Client: My target is TusB, a sulfurtransferase complex subunit from Gammaproteobacteria. The site spans helices, strands and their neighbouring loops.

The target sequence is: MTDANLYLIQASFDSTTTSLAQLNAMYAPQDSVVLMGDAVLHQHHPLCAQLDKIYVLENDAEILNGHLAKNVHPIDYAAFATLCLAHQRCISLK

My starting minibinder, of 65 residues, is: LRRVYTARSSEEGITLFVAEEGDYATVTMEGRGAIAYFRAPKKQLEELFEGLGIDDDYEVLEVVN

The predicted pose of the binder on its target:
Amino acid sequence: MTDANLYLIQASFDSTTTSLAQLNAMYAPQDSVVLMGDAVLHQHHPLCAQLDKIYVLENDAEILNGHLAKNVHPIDYAAFATLCLAHQRCISLK
Amino acid sequence: LRRVYTARSSEEGITLFVAEEGDYATVTMEGRGAIAYFRAPKKQLEELFEGLGIDDDYEVLEVVN
Repeated sequence: MTDANLYLIQASFDSTTTSLAQLNAMYAPQDSVVLMGDAVLHQHHPLCAQLDKIYVLENDAEILNGHLAKNVHPIDYAAFATLCLAHQRCISLK
Repeated sequence: LRRVYTARSSEEGITLFVAEEGDYATVTMEGRGAIAYFRAPKKQLEELFEGLGIDDDYEVLEVVN
């Protein structure tokens, strides 16, 4: 277990820019990020593009029709569970 | 028919509140300093539960009117 945060970005499409600004203010190098639901449509936002990698659940990635940014990594639910347990905290930004 | 229950990993300190409906479930994950809310396909819930180390669950079955 690392001393790092896992951020779950769960805002509506219209609110995600605000949530990404919150993420940017809190984010540290060992932290990880998952985009969820309609937030995945912001994968090309500059605040997302600057991260080394971003995770998206495979079910949510379906709305991207195979158009994944290079730093976006789809994960299944077993990998998502592993991610949650690998971090000290899971923080939901809505 | 809607099935509602909780599932828990006491070792990891995580509680899931699950509402299954049709082919999908709404999962509320509470613990580890956060509350997360997401939908998952029902057939992938076992994979999620195993990954989280779910070791204590009980079921409340609700009949939808």

Consultant: Everything I say about structures and binding comes from computed predictions, not measurements. Each mutant is compared with the reference, the best design so far, beginning with your starting sequence.

Client: What's the likely effect of leucine in place of the binder's Tyr37?

Consultant: Likely no real change in binding, so the reference stays. On strand 4, tyrosine makes a backbone hydrogen bond to target Gln10, while leucine makes one to target Ser92. Bonding through the backbone may explain why either side chain serves.

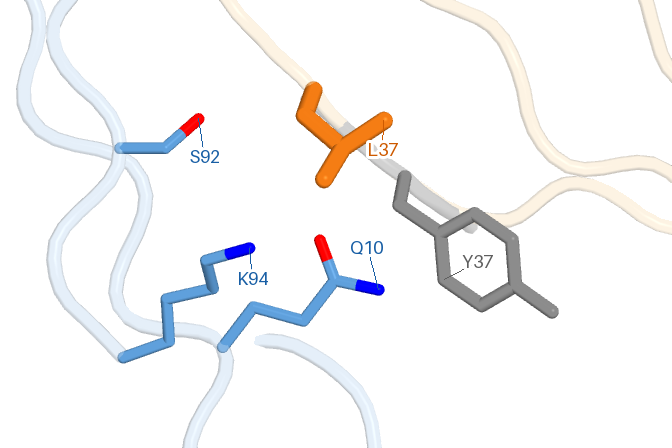
Leucine in place of Tyr37, with the old side chain gray, the new one orange, and target Gln10, Ser92 and Lys94 blue. Only one of the repeated predictions is pictured each time, with dashes for its possible hydrogen bonds; the description keeps to bonds found in a majority of the models.

Client: Tell me plainly whether threonine in place of Ala36 helps or harms binding.

Consultant: Neither, really, in the predictions. This strand 4 alanine only grazes target Leu8, Gln10 and Ser92. The larger threonine settles against Leu8 without apparent benefit, so alanine stays.

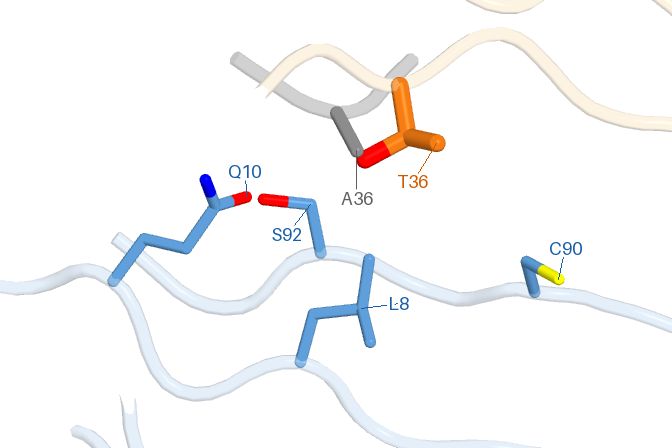
Threonine in place of Ala36, with target Leu8, Gln10, Cys90 and Ser92.

Client: Does methionine in place of Ala40 reduce affinity for the target?

Consultant: No, predicted affinity increases, and this mutant becomes the reference. Both residues meet target Tyr77 from strand 4, but methionine's long, flexible side chain probably covers the aromatic ring better. Binder Tyr37 also gains packing and a backbone hydrogen bond with target Ser92.

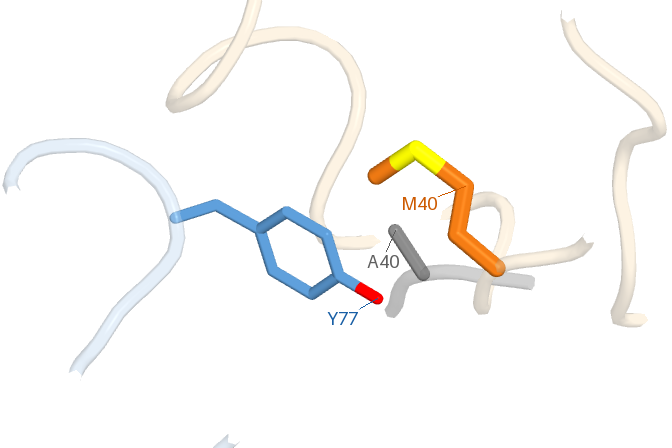
Methionine in place of Ala40, with target Tyr77.

Client: Can methionine in place of Ala36, together with leucine in place of Met40, be regarded as beneficial?

Consultant: No, the pair is predicted to be detrimental and is dropped. Met36 keeps alanine's contact with target Cys90 and adds Leu8, while Leu40 still meets target Tyr77. However, binder Met29 loses target Cys90, and binder Tyr37 loses target Ser92. Strand 4 may sit less comfortably, though neither substitution can be blamed alone.

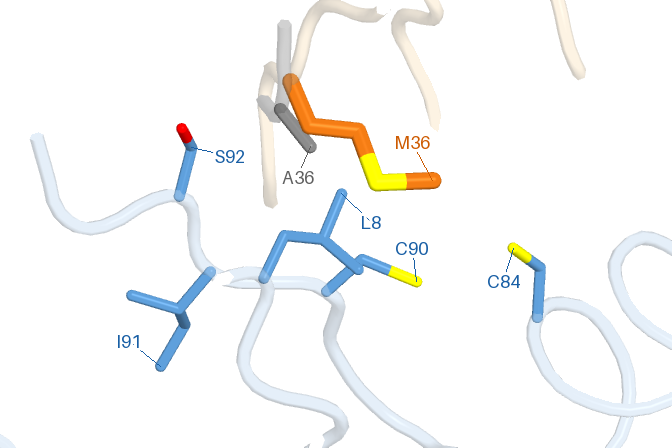
Methionine in place of Ala36, with target Leu8, Cys90 and Ser92.

Client: Can the mutant with valine in place of Leu48 out-bind the reference?

Consultant: No, it is expected to fall short, so leucine stays. From helix 1, Leu48 rests against target Phe80. Valine meets target Tyr77 instead, and the binder sits differently. Being shorter and less suited to a helix, it probably fills this hydrophobic space poorly.

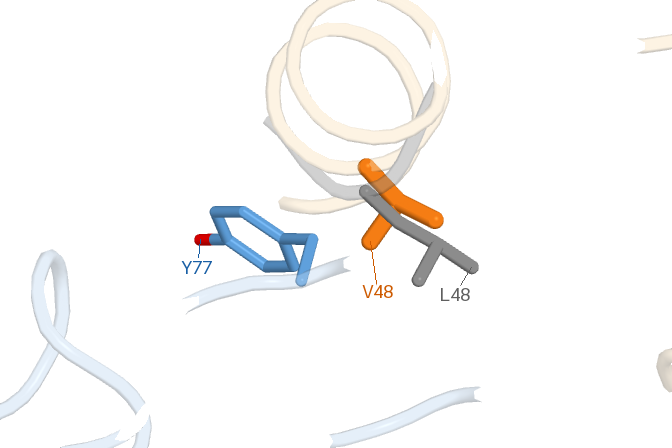
Valine in place of Leu48 near target Tyr77, with the old binder laid onto the new pose.

Client: Is binding preserved, improved or reduced with proline in place of Leu52?

Consultant: Greatly reduced, by prediction, and the reference stands. Leu52, on helix 1, lies against target Ala81 and Leu85, whereas the mutant cannot be placed reliably on the target. Proline lacks leucine's reach and the backbone hydrogen a helix needs, so both packing and local shape may suffer.

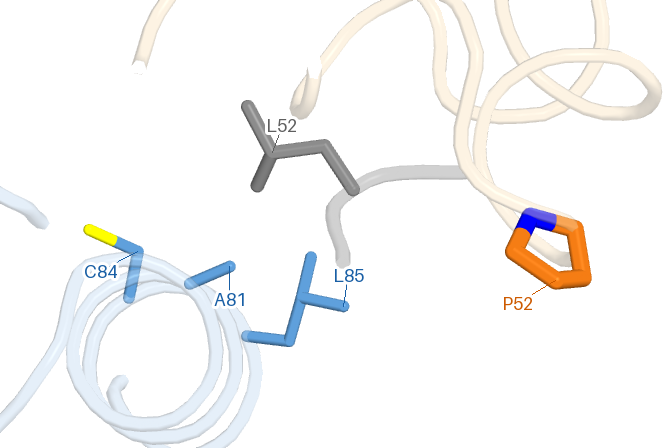
Proline in place of Leu52, overlaid on the earlier pose, with target Ala81, Cys84 and Leu85.

Client: What's the likely effect of histidine in place of Leu48?

Consultant: Likely a large loss in binding, so Leu48 remains. No dependable arrangement of the complex emerges. Leucine's partner, target Phe80, is nonpolar, and burying a polar ring there probably leaves its hydrogen-bonding needs unmet.

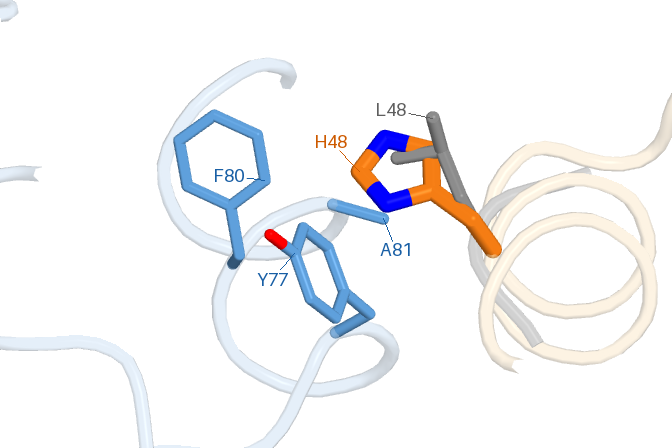
Histidine in place of Leu48, overlaid on the earlier pose, with target Tyr77, Phe80 and Ala81.

Client: Does tyrosine in place of Arg32 help or harm?

Consultant: Neither, really, as modelled, and arginine stays. From its loop, Arg32 hydrogen-bonds to the backbone of target Cys84, Leu85 and His87 and leans on Leu85. Tyrosine makes no lasting contact. The contacts don't explain why that loss costs so little.

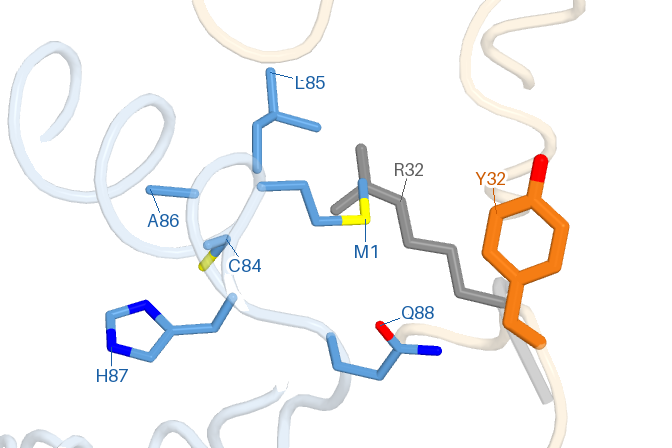
Tyrosine in place of Arg32, with target Cys84, Leu85, His87 and Gln88.

Client: Does arginine in place of Gly31 reduce affinity?

Consultant: No, computed affinity rises, making this the new reference. The strand 3 glycine has no stable contact, but arginine lies against target Leu85 and hydrogen-bonds to the backbone of Cys84 and His87. Its positive tip plausibly suits the carbonyl oxygens exposed where that target helix ends. Binder Arg32 gives up Leu85 and bonds to the backbone of target Gln88.

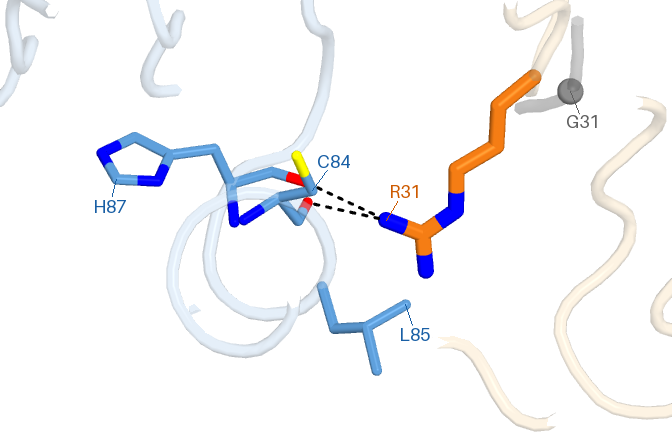
Arginine in place of Gly31, with target Cys84, Leu85 and His87.

Client: Is aspartate in place of Arg31 beneficial for engaging the target?

Consultant: No, it is predicted to be detrimental, and Arg31 is kept. The bonds to target Cys84 and His87 vanish, along with the Leu85 packing. Short, negative aspartate cannot donate hydrogen bonds to carbonyls, which probably contributes.

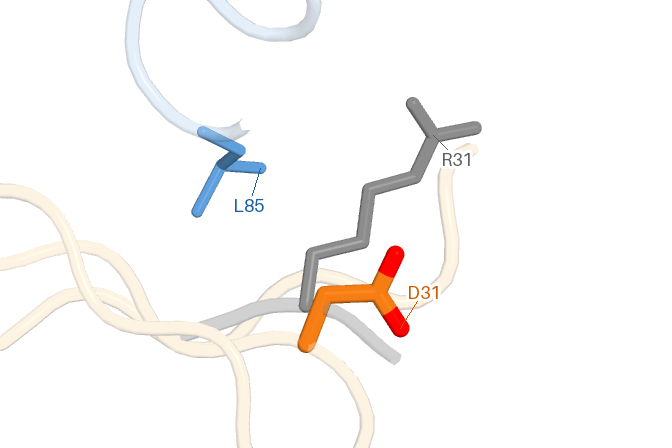
Aspartate in place of Arg31 near target Leu85, with the old binder laid onto the new pose.

Client: Can a mutant with tryptophan in place of both Arg31 and Glu47 out-bind the reference?

Consultant: No, its predicted binding falls short, so neither is kept. Trp31 touches target Cys84 and Cys90 but lacks arginine's hydrogen bonds. On helix 1, Trp47 removes a negative charge near target Asp76, yet loses glutamate's contact with target Tyr77 and its bond to the Ala78 backbone. Bulk may compensate poorly for these bonds, but the two effects can't be separated.

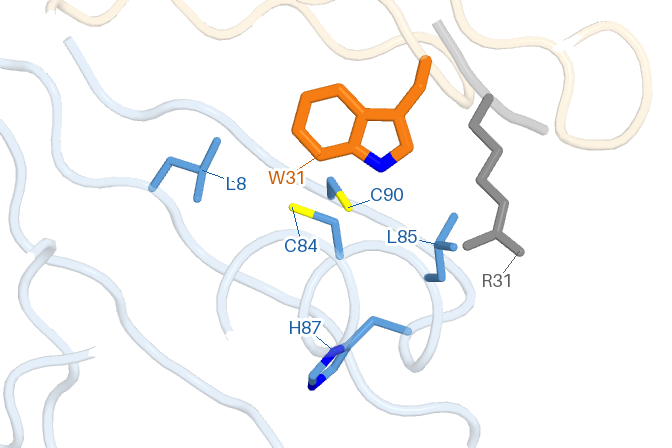
Tryptophan in place of Arg31, with target Cys84, Leu85, His87 and Cys90.

Client: Is binding preserved, improved or reduced with leucine in place of Ile35?

Consultant: Preserved, the predictions suggest, and the reference is unchanged. Either residue on strand 4 only skims target Cys90, Ile91 and Ser92, so moving the side chain's branch presumably matters little.

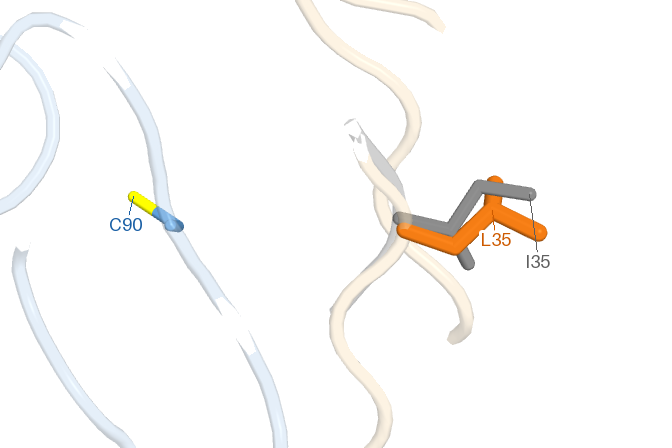
Leucine in place of Ile35, with target Cys90.

Client: What's the likely effect of histidine in place of Glu12?

Consultant: Likely a gain in binding, and His12 joins the reference. Both loop residues touch target Leu85, while binder Arg32 loses its bond to the target Gln88 backbone. A mostly neutral ring may suit leucine better than a charged carboxylate does, though the contacts alone don't account for the gain.

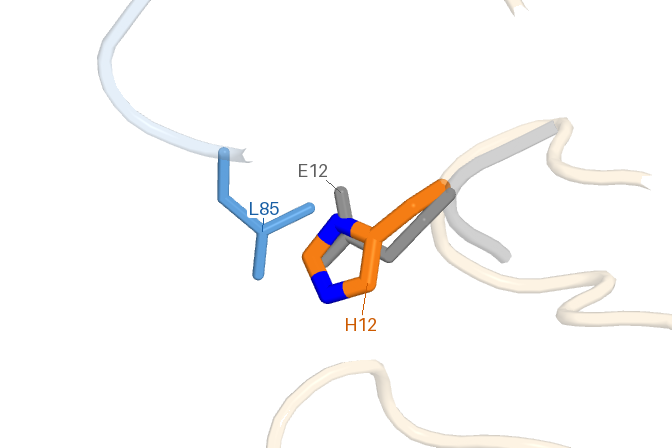
Histidine in place of Glu12, with target Leu85.

Client: Tell me plainly whether phenylalanine in place of Tyr37, with alanine in place of Met40, helps or harms.

Consultant: It harms predicted binding, so both are left out. Phe37 retains tyrosine's contacts with target Ser92 and Lys94, and Ala40 still touches target Tyr77, while binder Arg32 comes away from target Gln88. Methionine's earlier advantage over alanine points to position 40, without clearing phenylalanine.

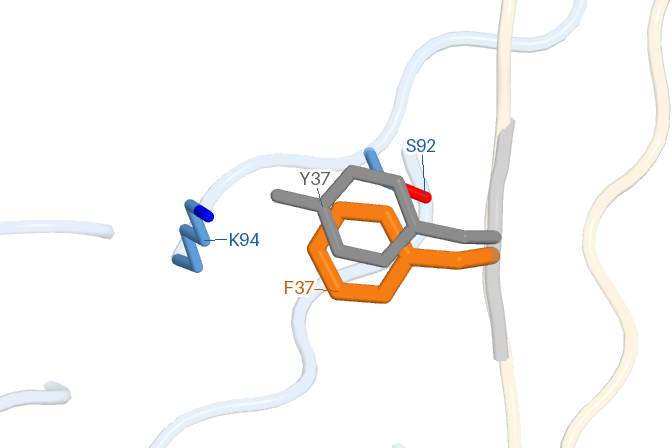
Phenylalanine in place of Tyr37, with target Ser92 and Lys94.

Client: Do glycine in place of Ala34 and glutamine in place of Leu52 together reduce affinity?

Consultant: Yes, expected affinity falls sharply, and the reference stands. Ala34 on strand 4 meets target Arg89, and Leu52 meets target Ala81 and Leu85, but the mutant has no trustworthy placement. Glycine may loosen the strand, and polar glutamine may suit the hydrophobic patch badly. Either could contribute.

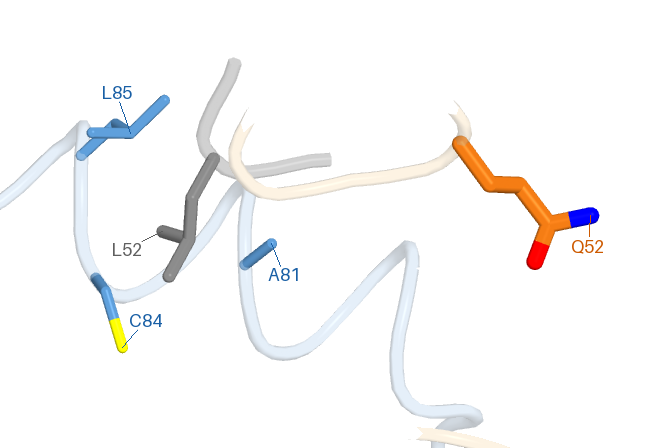
Glutamine in place of Leu52, overlaid on the earlier pose, with target Ala81, Cys84 and Leu85.

Client: Can arginine in place of Leu52 be regarded as beneficial?

Consultant: No, it is predicted to be severely detrimental, so leucine stays. The binder's position again becomes uncertain. Arginine is comfortable in helices, which suggests that the trouble is putting a long, charged group against nonpolar target Ala81 and Leu85.

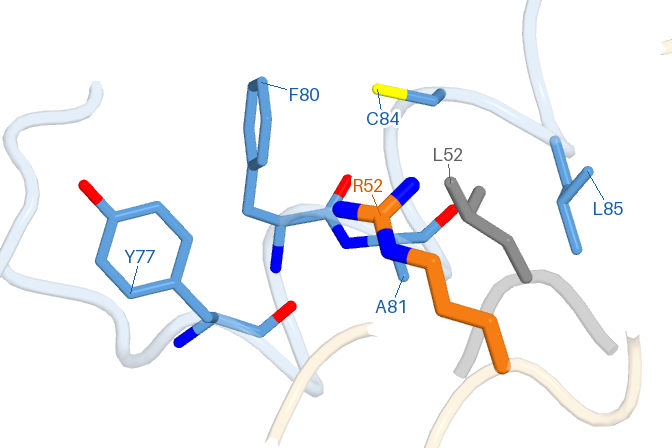
Arginine in place of Leu52, overlaid on the earlier pose, with target Phe80, Ala81 and Leu85.

Client: Can the mutant with serine in place of Leu1 and asparagine in place of Ala34 out-bind the reference?

Consultant: Yes, it is predicted to, and both substitutions are carried forward. Neither residue at the binder's first position holds a target contact, and Asn34 rests on target Arg89 as alanine does. Binder Arg31 adds a bond to the target Leu85 backbone, while binder Glu47 trades its bond to target Ala78 for contact with Asp76. The interface may settle differently, but neither substitution earns the credit alone.

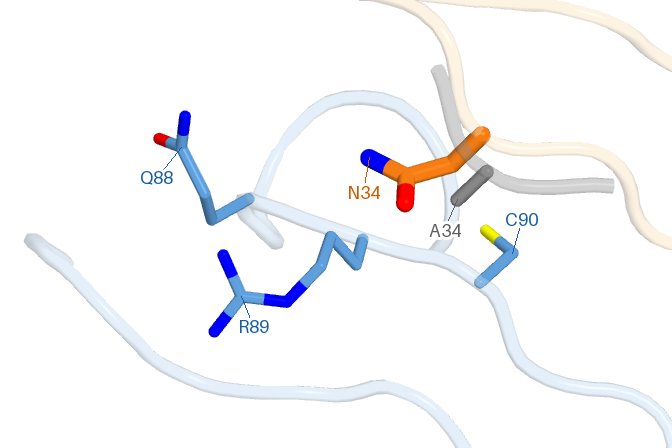
Asparagine in place of Ala34, with target Gln88, Arg89 and Cys90.

Client: Is binding preserved, improved or reduced with alanine in place of Gln44?

Consultant: Reduced, as computed, so glutamine stays. Both touch target Tyr77 from helix 1, but alanine probably covers less of the ring. Binder Glu47 regains its bond to the target Ala78 backbone, apparently without making up the difference.

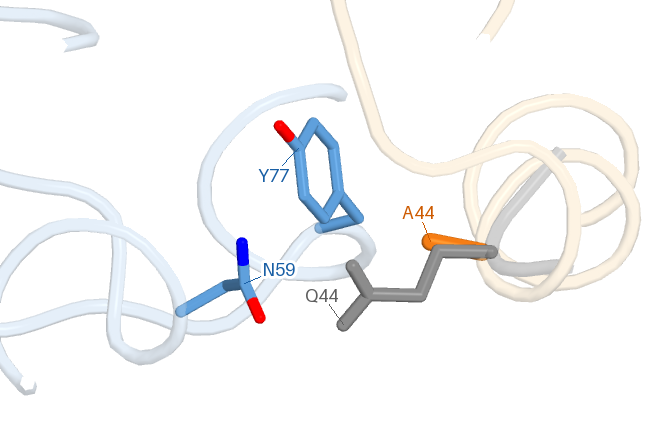
Alanine in place of Gln44, with target Asn59 and Tyr77.

Client: What's the likely effect of valine in place of Met29?

Consultant: Likely a loss in binding, so methionine is retained. It extends from strand 3 to target Cys84 and Cys90, whereas valine keeps neither contact, presumably for lack of reach. Binder Arg31 also loses its bond to target Leu85.

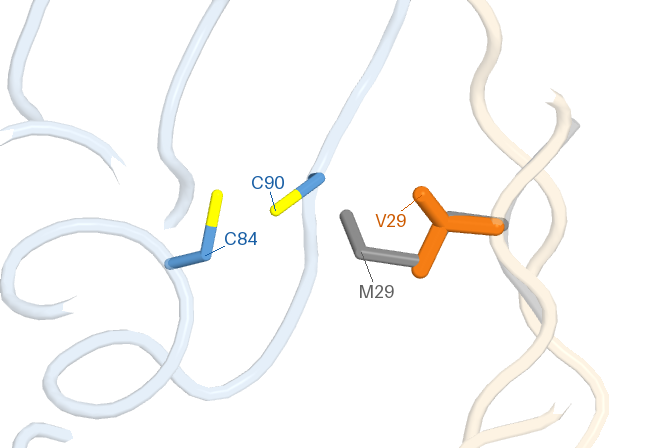
Valine in place of Met29, with target Cys84 and Cys90.

Client: Which design comes out best overall?

Consultant: The one combining Ser1, His12, Arg31, Asn34 and Met40, which is predicted to bind far better than the start.

Its sequence is: SRRVYTARSSEHGITLFVAEEGDYATVTMERRGNIAYFRMPKKQLEELFEGLGIDDDYEVLEVVN

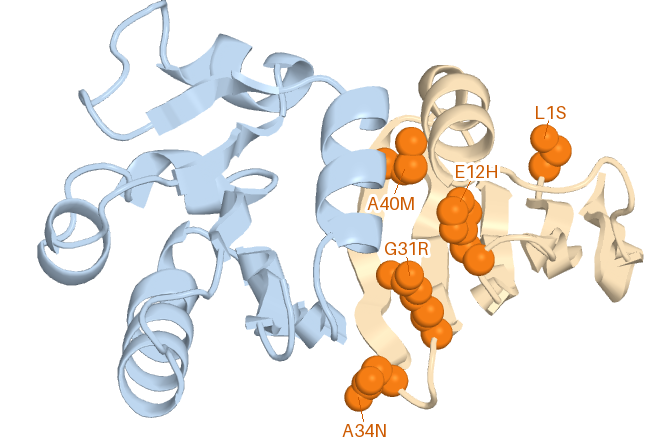
The whole final complex, with the target pale blue, the binder pale orange, and side chains that differ from the start as orange spheres.

Client: What does this target want from a binder?

Consultant: The predictions favor hydrophobic cover for its helical face: binder Leu48 against target Tyr77 and Phe80, and binder Leu52 against target Ala81 and Leu85. They also favor side chains with reach, namely binder Met40 and Gln44 around target Tyr77, and binder Met29 against target Cys84 and Cys90. Binder Phe38 and Pro41 add packing, though no mutant tests them.

Around target Leu85, they favor arginine at binder position 31, donating hydrogen bonds to the target backbone, and histidine over glutamate at 12. Strand 4 bonds through its backbone to target Gln10 and Ser92. Binder positions 32, 35, 36 and 37 tolerate the single substitutions tried, and Ser1 and Asn34 are supported only as a pair.

Above all, the predictions argue against histidine at binder position 48 and proline or charge at 52. They also disfavor shortening the side chains at 29, 40, 44 and 48, or placing an acid at 31.